The binder, a nanobody, covered a surface of gluconokinase from Pseudomonadota made of helices rich in charged side chains and an adjoining loop of mixed polar and hydrophobic residues.

Target sequence: MAAPFWLVMGVSGSGKSTVARALAEHLGGAFIEGDDYHPRRNIELMSQGKALADADRWPWLAAVAEAATRVDTRPVVIACSALKRGYRDLLRERLPGLRVLFLQAGPDLLHARLDARRDHFMKAGLLRSQFADLEPPVGEAGVDVLDVSRPLPAVVEAALRIAG

Starting nanobody: QVQLVESGGGLVQAGGSLRLSCAASERTFIFLVEGWFRQAPGKEREFVAAINKPGDKTDYADSVKGRFTISRDNNKNTISLQMNSLKPEDTAVYYCAATRSLTDYYDPGRYSHWGQGTQVTVSS

Folding the sequences together gives this model.
């Protein structure tokens, strides 16, 4: 049975949205950008440069899950950082059969990649704090890991092979 | 629903200037980045410029650096694109767009809201 839901997760700059869009297109499914579902409070905090706490993320993650269940097309492929196990567990509870693609890379590679893409809007230390928050999903059920040290087109090709 | 509406397009001679404006129907605090994209006939939509919500950080495509300036007026809930030293290759439909993400703002796929576009034609 083909998976009804996919989560493409990782830190900023890992290629989540690109991989998720490509996967959705390949599978004839729908793409959801998790950042689109932040409530106004979260957008306001982030616009002020403030970090989000777990309490700020639960309503957001619930909204992402709700949006995914309302889509009629399957699979639904979600791009979302989902850095902590508790966040992924909320998504799994709400989205039965969820498969996870973890886009794994070291911080030096991602810093270099973000600099090359001229991603000037990232705050100093944002990537470090994301790695500090990251609870790698290795060993969790339904998880595939992709090494993003390869060029993004090759990462996309690998994701498509995993999905079949 | 937030609607984005562009204005200021038109016909101009090479070397000339135009100023595009983009107005949002509601408060813009629900987006983190706003930007301009353009699309010439037969080509993909390409990044032109982006500005963050506070207005203190900007970025530009290499092809327009030094010629185009994006700015924000939060009192009027608008962003603008001042286009100087225009070239025939700048001819395109220009779109404003908004996203709730701080990363990959050069990628049109990150943007959830788009204007309908305004035509800019630069004659040689």
């Amino acid at each position: 049975m083909a998976a009804p839901f996919w989560l493409v997760m990782g830190v900023s700059g890992s290629g989540k949205s690109t991989v998720a869009r490509a996967l959705a297109e390949h599978l004839g499914g729908a793409f959801i950008e998790g950042d689109d579902y932040h409530p106004r409070r979260n957008i306001e905090l982030m616009s002020q440069g403030k970090a989000l706490a777990d309490a700020d993320r639960w309503p957001w993650l619930a909204a992402v899950a709700e949006a995914a269940t309302r889509v009629d097309t399957r699979p639904v492929v979600i791009a979302c950082s989902a850095l902590k196990r508790g966040y992924r567990d909320l998504l799994r509870e709400r989205l039965p059969g969820l498969r996870v693609l973890f886009l794994q890379a070291g911080p030096d590679l991602l810093h270099a990649r973000l600099d090359a893409r001229r991603d000037h809007f990232m705050k100093a230390g944002l990537l470090r704090s994301q790695f500090a928050d990251l609870e790698p999903p290795v060993g969790e059920a339904g998880v595939d890991v992709l090494d993003v040290s390869r060029p993004l087109p090759a990462v996309v090709e690998a994701a498509l092979r995993i999905a079949g | 629903q937030v609607q984005l509406v562009e204005s200021g397009g038109g016909l101009v001679q090479a070397g000339g200037s135009l100023r595009l404006s983009c107005a949002a129907s509601e408060r813009t605090f629900i987006f983190l980045v706003e930007g301009w994209f353009r699309q010439a006939p037969g080509k993909e939509r390409e990044f032109v410029a982006a500005i963050n919500k506070p207005g203190d950080k900007t970025d530009y495509a290499d092809s327009v650096k030094g010629r185009f300036t994006i700015s924000r007026d939060n009192n009027k809930n608008t962003i603008s694109l001042q286009m100087n030293s225009l070239k025939p290759e700048d001819t395109a439909v220009y779109y404003c767009a908004a996203t709730r993400s701080l990363t990959d703002y050069y990628d049109p796929g990150r943007y959830s809201h788009w204007g309908q576009g305004t035509q800019v034609t630069v004659s040689s």

Residues are numbered sequentially along each chain, not by an antibody scheme. All structures were predicted, and every verdict on binding came from scoring their interfaces rather than from measurement. Each candidate was made from the running best, initially the starting nanobody.

The first candidate combined E26W in CDR1 with D59W in CDR2. Glu26 had no steady target contact, and Asp59 only grazed the target's Arg118, His120 and Phe121. The pair was far inferior by the score and was dropped. The nanobody could no longer be placed reliably, so no contacts were available to explain the loss.

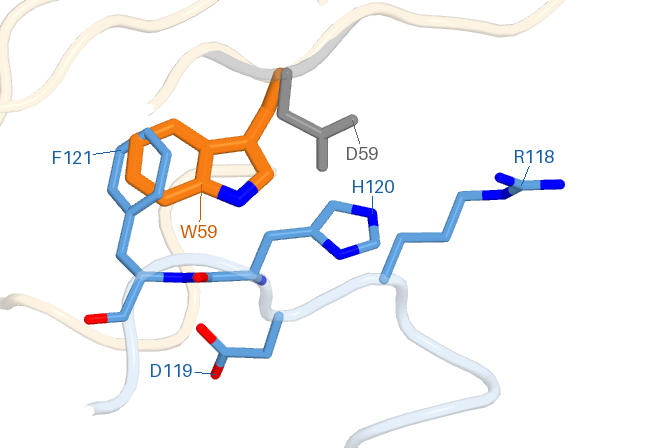
D59W is laid onto the earlier pose beside target Arg118, Asp119, His120 and Phe121, with the old side chain gray, the new one orange and the target's residues blue. Dashes in these pictures mark polar contacts in a single prediction; the text follows the consensus of the predictions, so the two can differ.

Next came R100K and G109F in CDR3. Arg100 had hydrogen-bonded to the backbone of target Asp36 and rested against Ile43, while Gly109 hardly reached target Arg21. This candidate was expected to be a stronger binder and became the running best. Lys100 bonded to the backbones of both Asp36 and His38, Phe109 lay against Arg21, and binder Ile30 gained contact with target Glu44. Either the added hydrogen bond or the ring covering an arginine could have supplied the gain.

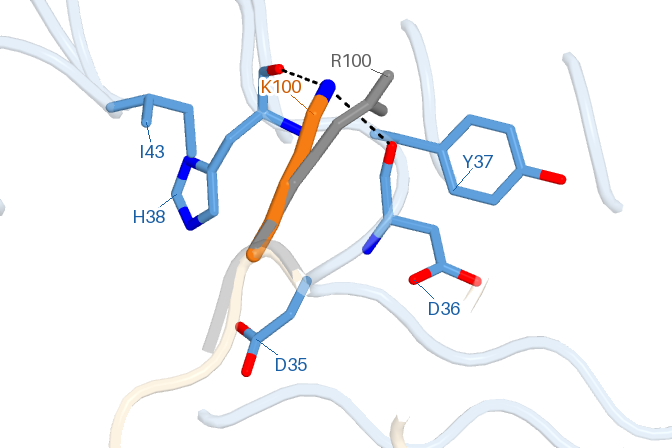
R100K is shown with target Asp35, Asp36, Tyr37, His38 and Ile43.

K57S in CDR2 and Y106R in CDR3 replaced residues that touched target Phe121 and Arg117, respectively. The result was superior by the score, and both replacements were carried forward. Ser57 still met Phe121, and Arg106 lay against target Asp119, though near the like charge of Arg118. Binder Leu102 gained a backbone hydrogen bond to Phe121 and contact with both Phe121 and Met122, while binder Thr103 lost Met122. A better seating of CDR3 on the target loop may have outweighed any repulsion.

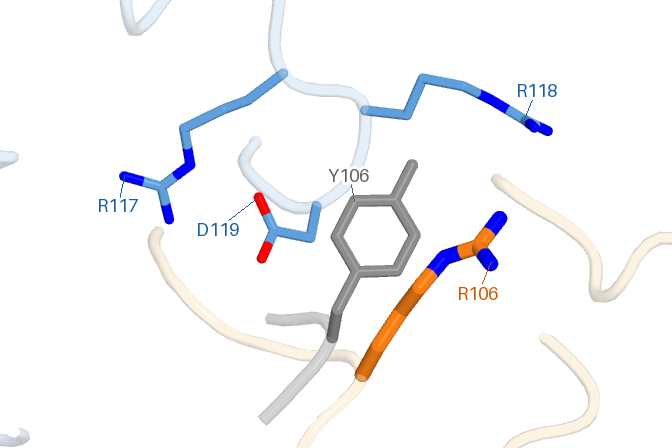
Y106R is shown with target Arg117, Arg118 and Asp119.

F29V in CDR1 was paired with L102M in CDR3. Phe29 had brushed target Arg40, and Leu102 held the contacts just described. Together the replacements were expected to help, and they entered the running best. Val29 remained peripheral, whereas Met102 kept the backbone bond and reached target Met46, Met122 and Leu126. Its longer, flexible side chain probably suited this hydrophobic cluster, although its effect was not isolated.

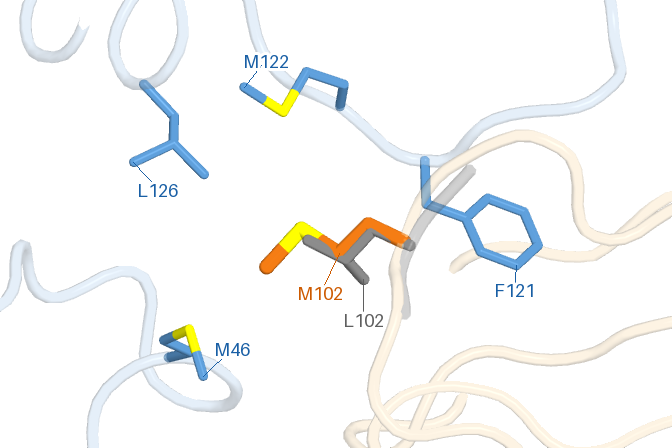
L102M is shown with target Met46, Phe121, Met122 and Leu126.

In the following candidate, L32M altered a CDR1 residue lying against target Ile43, Met46 and Ser47, and S101T altered a CDR3 residue hydrogen-bonded to target Asp35. A weaker binder was expected, so neither was kept. Met32 retained the same partners, but Thr101 touched Glu33 and Asp35 without the hydrogen bond, and binder Met102 lost Met46. Even conservative replacements apparently disturbed a close fit.

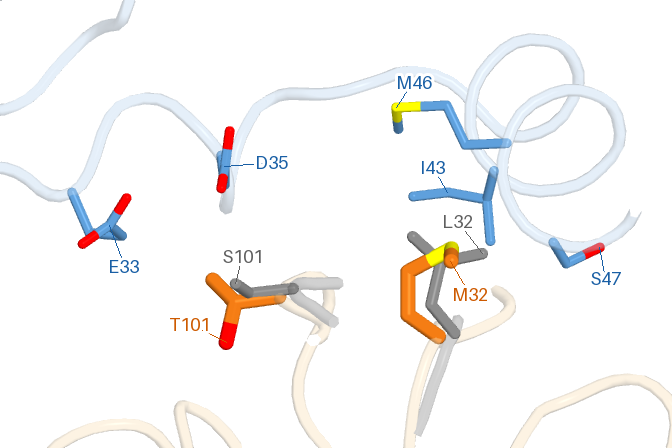
L32M and S101T are shown with target Glu33, Asp35, Ile43, Met46 and Ser47.

D59W was then tried with K100R. Asp59 skirted the target loop, while Lys100 bonded to the backbones of target Asp36 and His38. By the score this candidate was far inferior, and the running best stood. No dependable complex emerged. Because the starting design had accommodated Arg100, suspicion fell on the bulky Trp59, which the first candidate also carried.

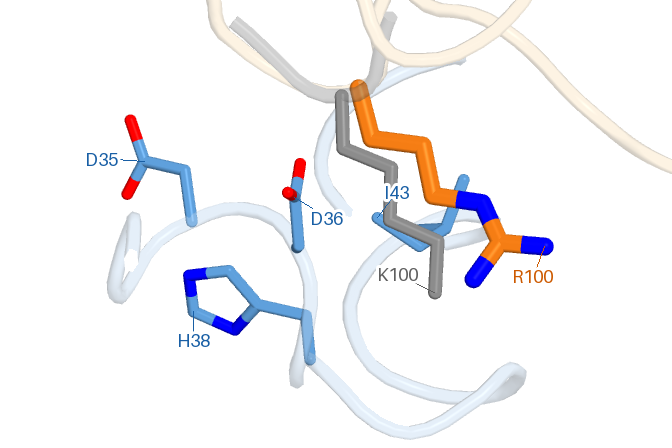
K100R is shown with target Asp35, Asp36, His38 and Ile43.

I51D in CDR2 and F109K in CDR3 put charges where Ile51 had grazed target Phe121 and Phe109 had covered target Arg21. They were expected to hurt greatly and were discarded. The binding arrangement became uncertain. Lysine might have repelled Arg21, and aspartate might have unsettled a position that usually faces the nanobody's core.

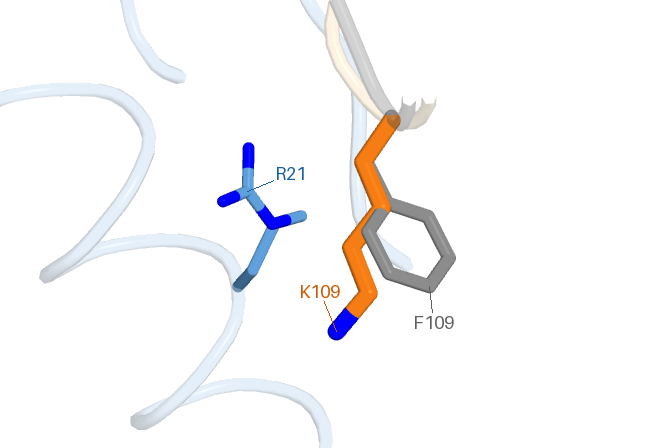
F109K is laid onto the earlier pose beside target Arg21.

Another candidate joined K53E in CDR2 to Y105R in CDR3. Lys53 touched target Ser47. Tyr105 lay along target Asp119, His120 and Phe121 and bonded to the backbones of Arg118 and Asp119. Expected to be a much weaker binder, the candidate was set aside. It yielded no trustworthy placement, perhaps because arginine exchanged a well-fitted ring for a positive charge beside the target's own arginines.

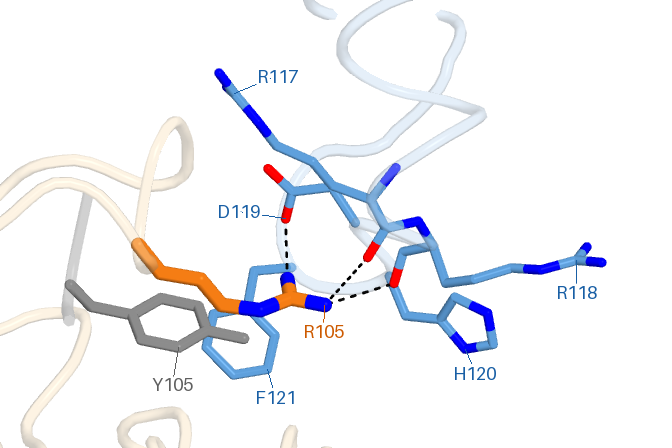
Y105R is shown with target Arg117, Arg118, Asp119, His120 and Phe121.

L32F and F109Q changed the leucine against target Ile43, Met46 and Ser47 and the ring against target Arg21. The pair proved inferior by the score and was not retained. Phe32 lost Ile43. Gln109 still touched Arg21 and added a backbone hydrogen bond, but binder Asp107 lost its salt bridge to that arginine. Either loss could have accounted for the decline.

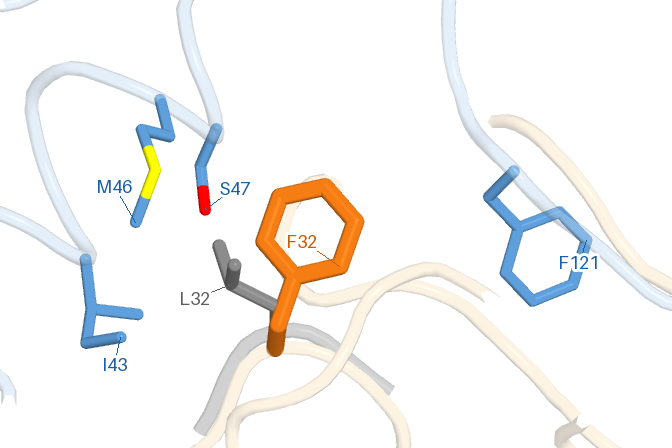
L32F is shown with target Ile43, Met46, Ser47 and Phe121.

I30S in CDR1 came with S101P. Ile30 had spanned target Arg40, Ile43 and Glu44, and Ser101 had bonded to target Asp35. Much weaker binding was expected, leaving the running best unchanged. The complex could not be modelled with confidence. Serine offered less hydrophobic surface, and proline removed a hydroxyl while constraining the backbone, so both were plausible causes.

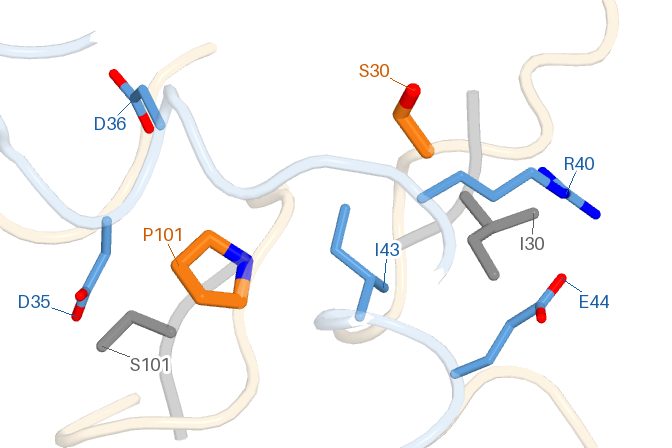
I30S and S101P are shown with target Asp35, Asp36, Arg40, Ile43 and Glu44.

P54Y and Y105W enlarged a CDR2 residue touching target Ser47 and the tyrosine lying along the target loop. This combination was far inferior by the score and was dropped. Its position on the target was unresolved. Tryptophan, though aromatic, lacked tyrosine's hydroxyl, and removing the proline may also have reshaped CDR2.

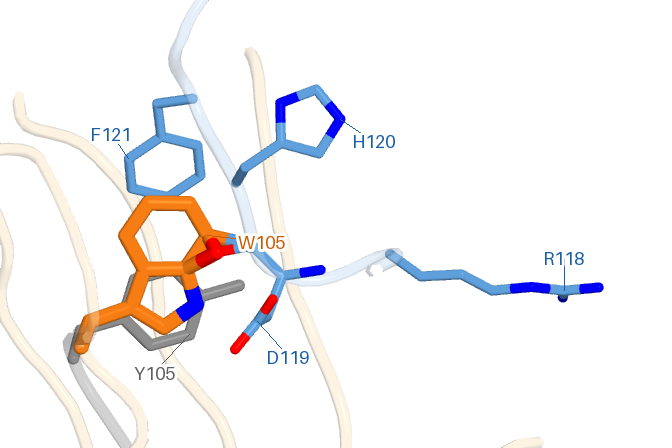
Y105W is shown with target Arg118, Asp119, His120 and Phe121.

N52L in CDR2 accompanied S112G in CDR3. Asn52 rested against target Phe121, and Ser112 made only glancing contact with target Asp36. The replacements were expected to hurt severely and were not kept. Without a reliable complex, the contacts could not say why.

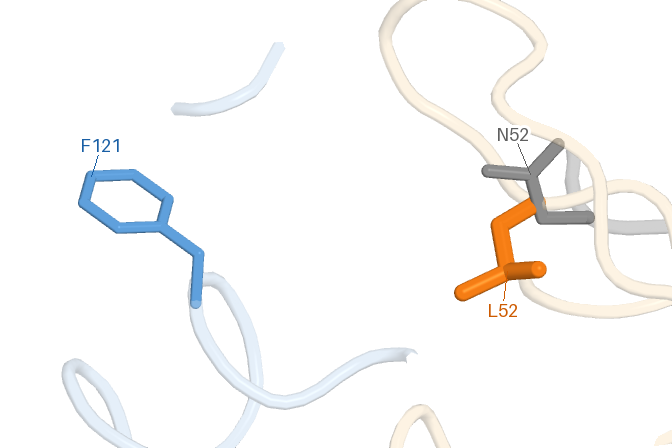
N52L is shown with target Phe121.

K100R and M102L restored two starting residues. Lys100 had bonded to target Asp36 and His38, and Met102 had reached target Met46, Met122 and Leu126. The reversion was inferior by the score, so lysine and methionine stayed. Arg100 lacked the His38 bond, and Leu102 touched Phe121 and Met122 but missed Met46 and Leu126. This supported the earlier interpretations without separating the two positions.

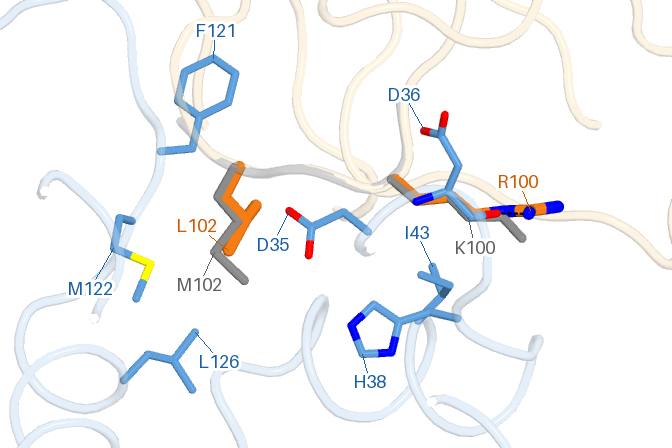
M102L and K100R are shown with target Asp35, Asp36, His38, Ile43, Phe121, Met122 and Leu126.

T28K in CDR1 was combined with T58N in CDR2. Thr28 made a backbone hydrogen bond to target Arg40, and Thr58 lightly touched target Phe121. This candidate was expected to be a weaker binder and was passed over. Lys28 kept the bond, and Asn58 brushed His120 and Phe121. These similar contacts explained little, although a lysine near Arg40 may have been unfavorable.

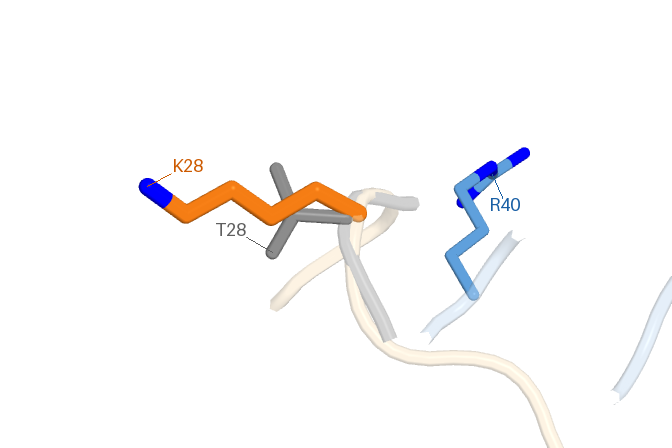
T28K is shown with target Arg40.

L32Y and D59Y introduced tyrosines where Leu32 met target Ile43, Met46 and Ser47 and where Asp59 skirted the target loop. The score rated the result inferior, and the running best remained. Tyr59 gained contact with Phe121, binder Asp56 formed a salt bridge with target Lys123, and binder Tyr105 engaged the loop further, but Tyr32 lost Met46. The added contacts seemingly did not offset a poorer fit on the helix.

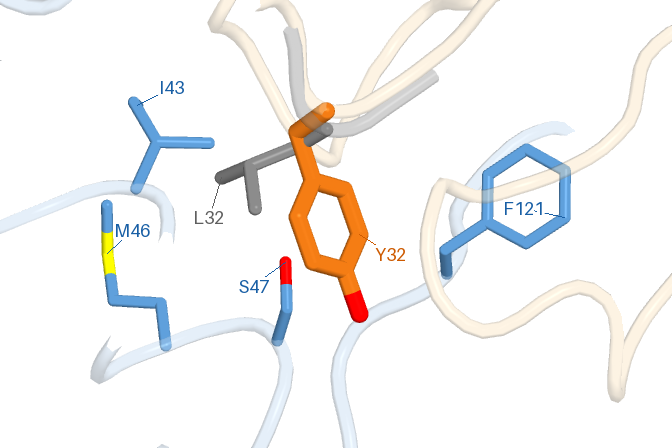
L32Y is shown with target Ile43, Met46, Ser47 and Phe121.

T58S was tried with R110P in CDR3. Thr58 grazed target Phe121, while Arg110 hydrogen-bonded to target Ser17 and formed a salt bridge with Glu33. The pair was expected to hurt greatly and was rejected. Ser58 behaved like threonine, but Pro110 held no steady contact. Although binder Phe109 gained Ser17, the hydrogen bonds from binder Ser101 and Met102 vanished, as did the contact of binder Thr103 with target His120. Proline probably both removed an anchor and distorted CDR3.

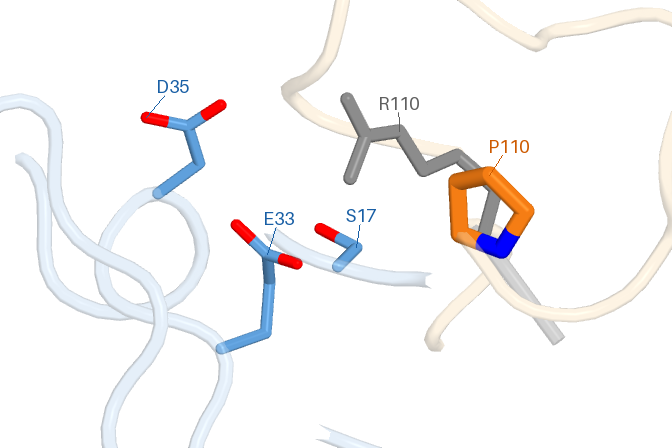
R110P is shown with target Ser17, Glu33 and Asp35.

The best design overall was the fourth candidate, carrying F29V, K57S, R100K, L102M, Y106R and G109F. It was far superior to the start by the score, and its interface was predicted with confidence.

Final nanobody: QVQLVESGGGLVQAGGSLRLSCAASERTVIFLVEGWFRQAPGKEREFVAAINKPGDSTDYADSVKGRFTISRDNNKNTISLQMNSLKPEDTAVYYCAATKSMTDYRDPFRYSHWGQGTQVTVSS

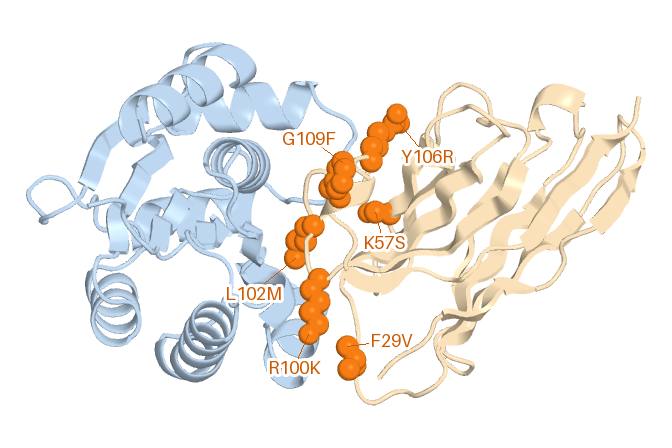
The final complex is shown with the target pale blue, the binder pale orange and the side chains that differ from the start as orange spheres.

The predictions favored a binder whose CDR3 bridged the target's helices and loop, although paired replacements left each individual preference an inference. On the helical side, they favored Lys100 for backbone hydrogen bonds, a small hydroxyl at 101 for target Asp35, and Arg110 for target Ser17 and Glu33. Binder Asp107 and Phe109 gave target Arg21 an opposite charge and an aromatic face. Toward the loop, the preferred residues were a flexible hydrophobic methionine at 102 and tyrosine at 105, with binder Val33, Ala50, Asn52 and Ser57 around target Phe121. In CDR1, the aliphatic Ile30 and Leu32 suited the helix bearing target Ile43.

The replacements to avoid, by the same predictions, included aromatics at binder positions 32 and 59, proline at 101 or 110, and positive charge at 105 or 109. Preserving the existing hydrogen bonds and close hydrophobic fit appeared to matter more than adding bulk.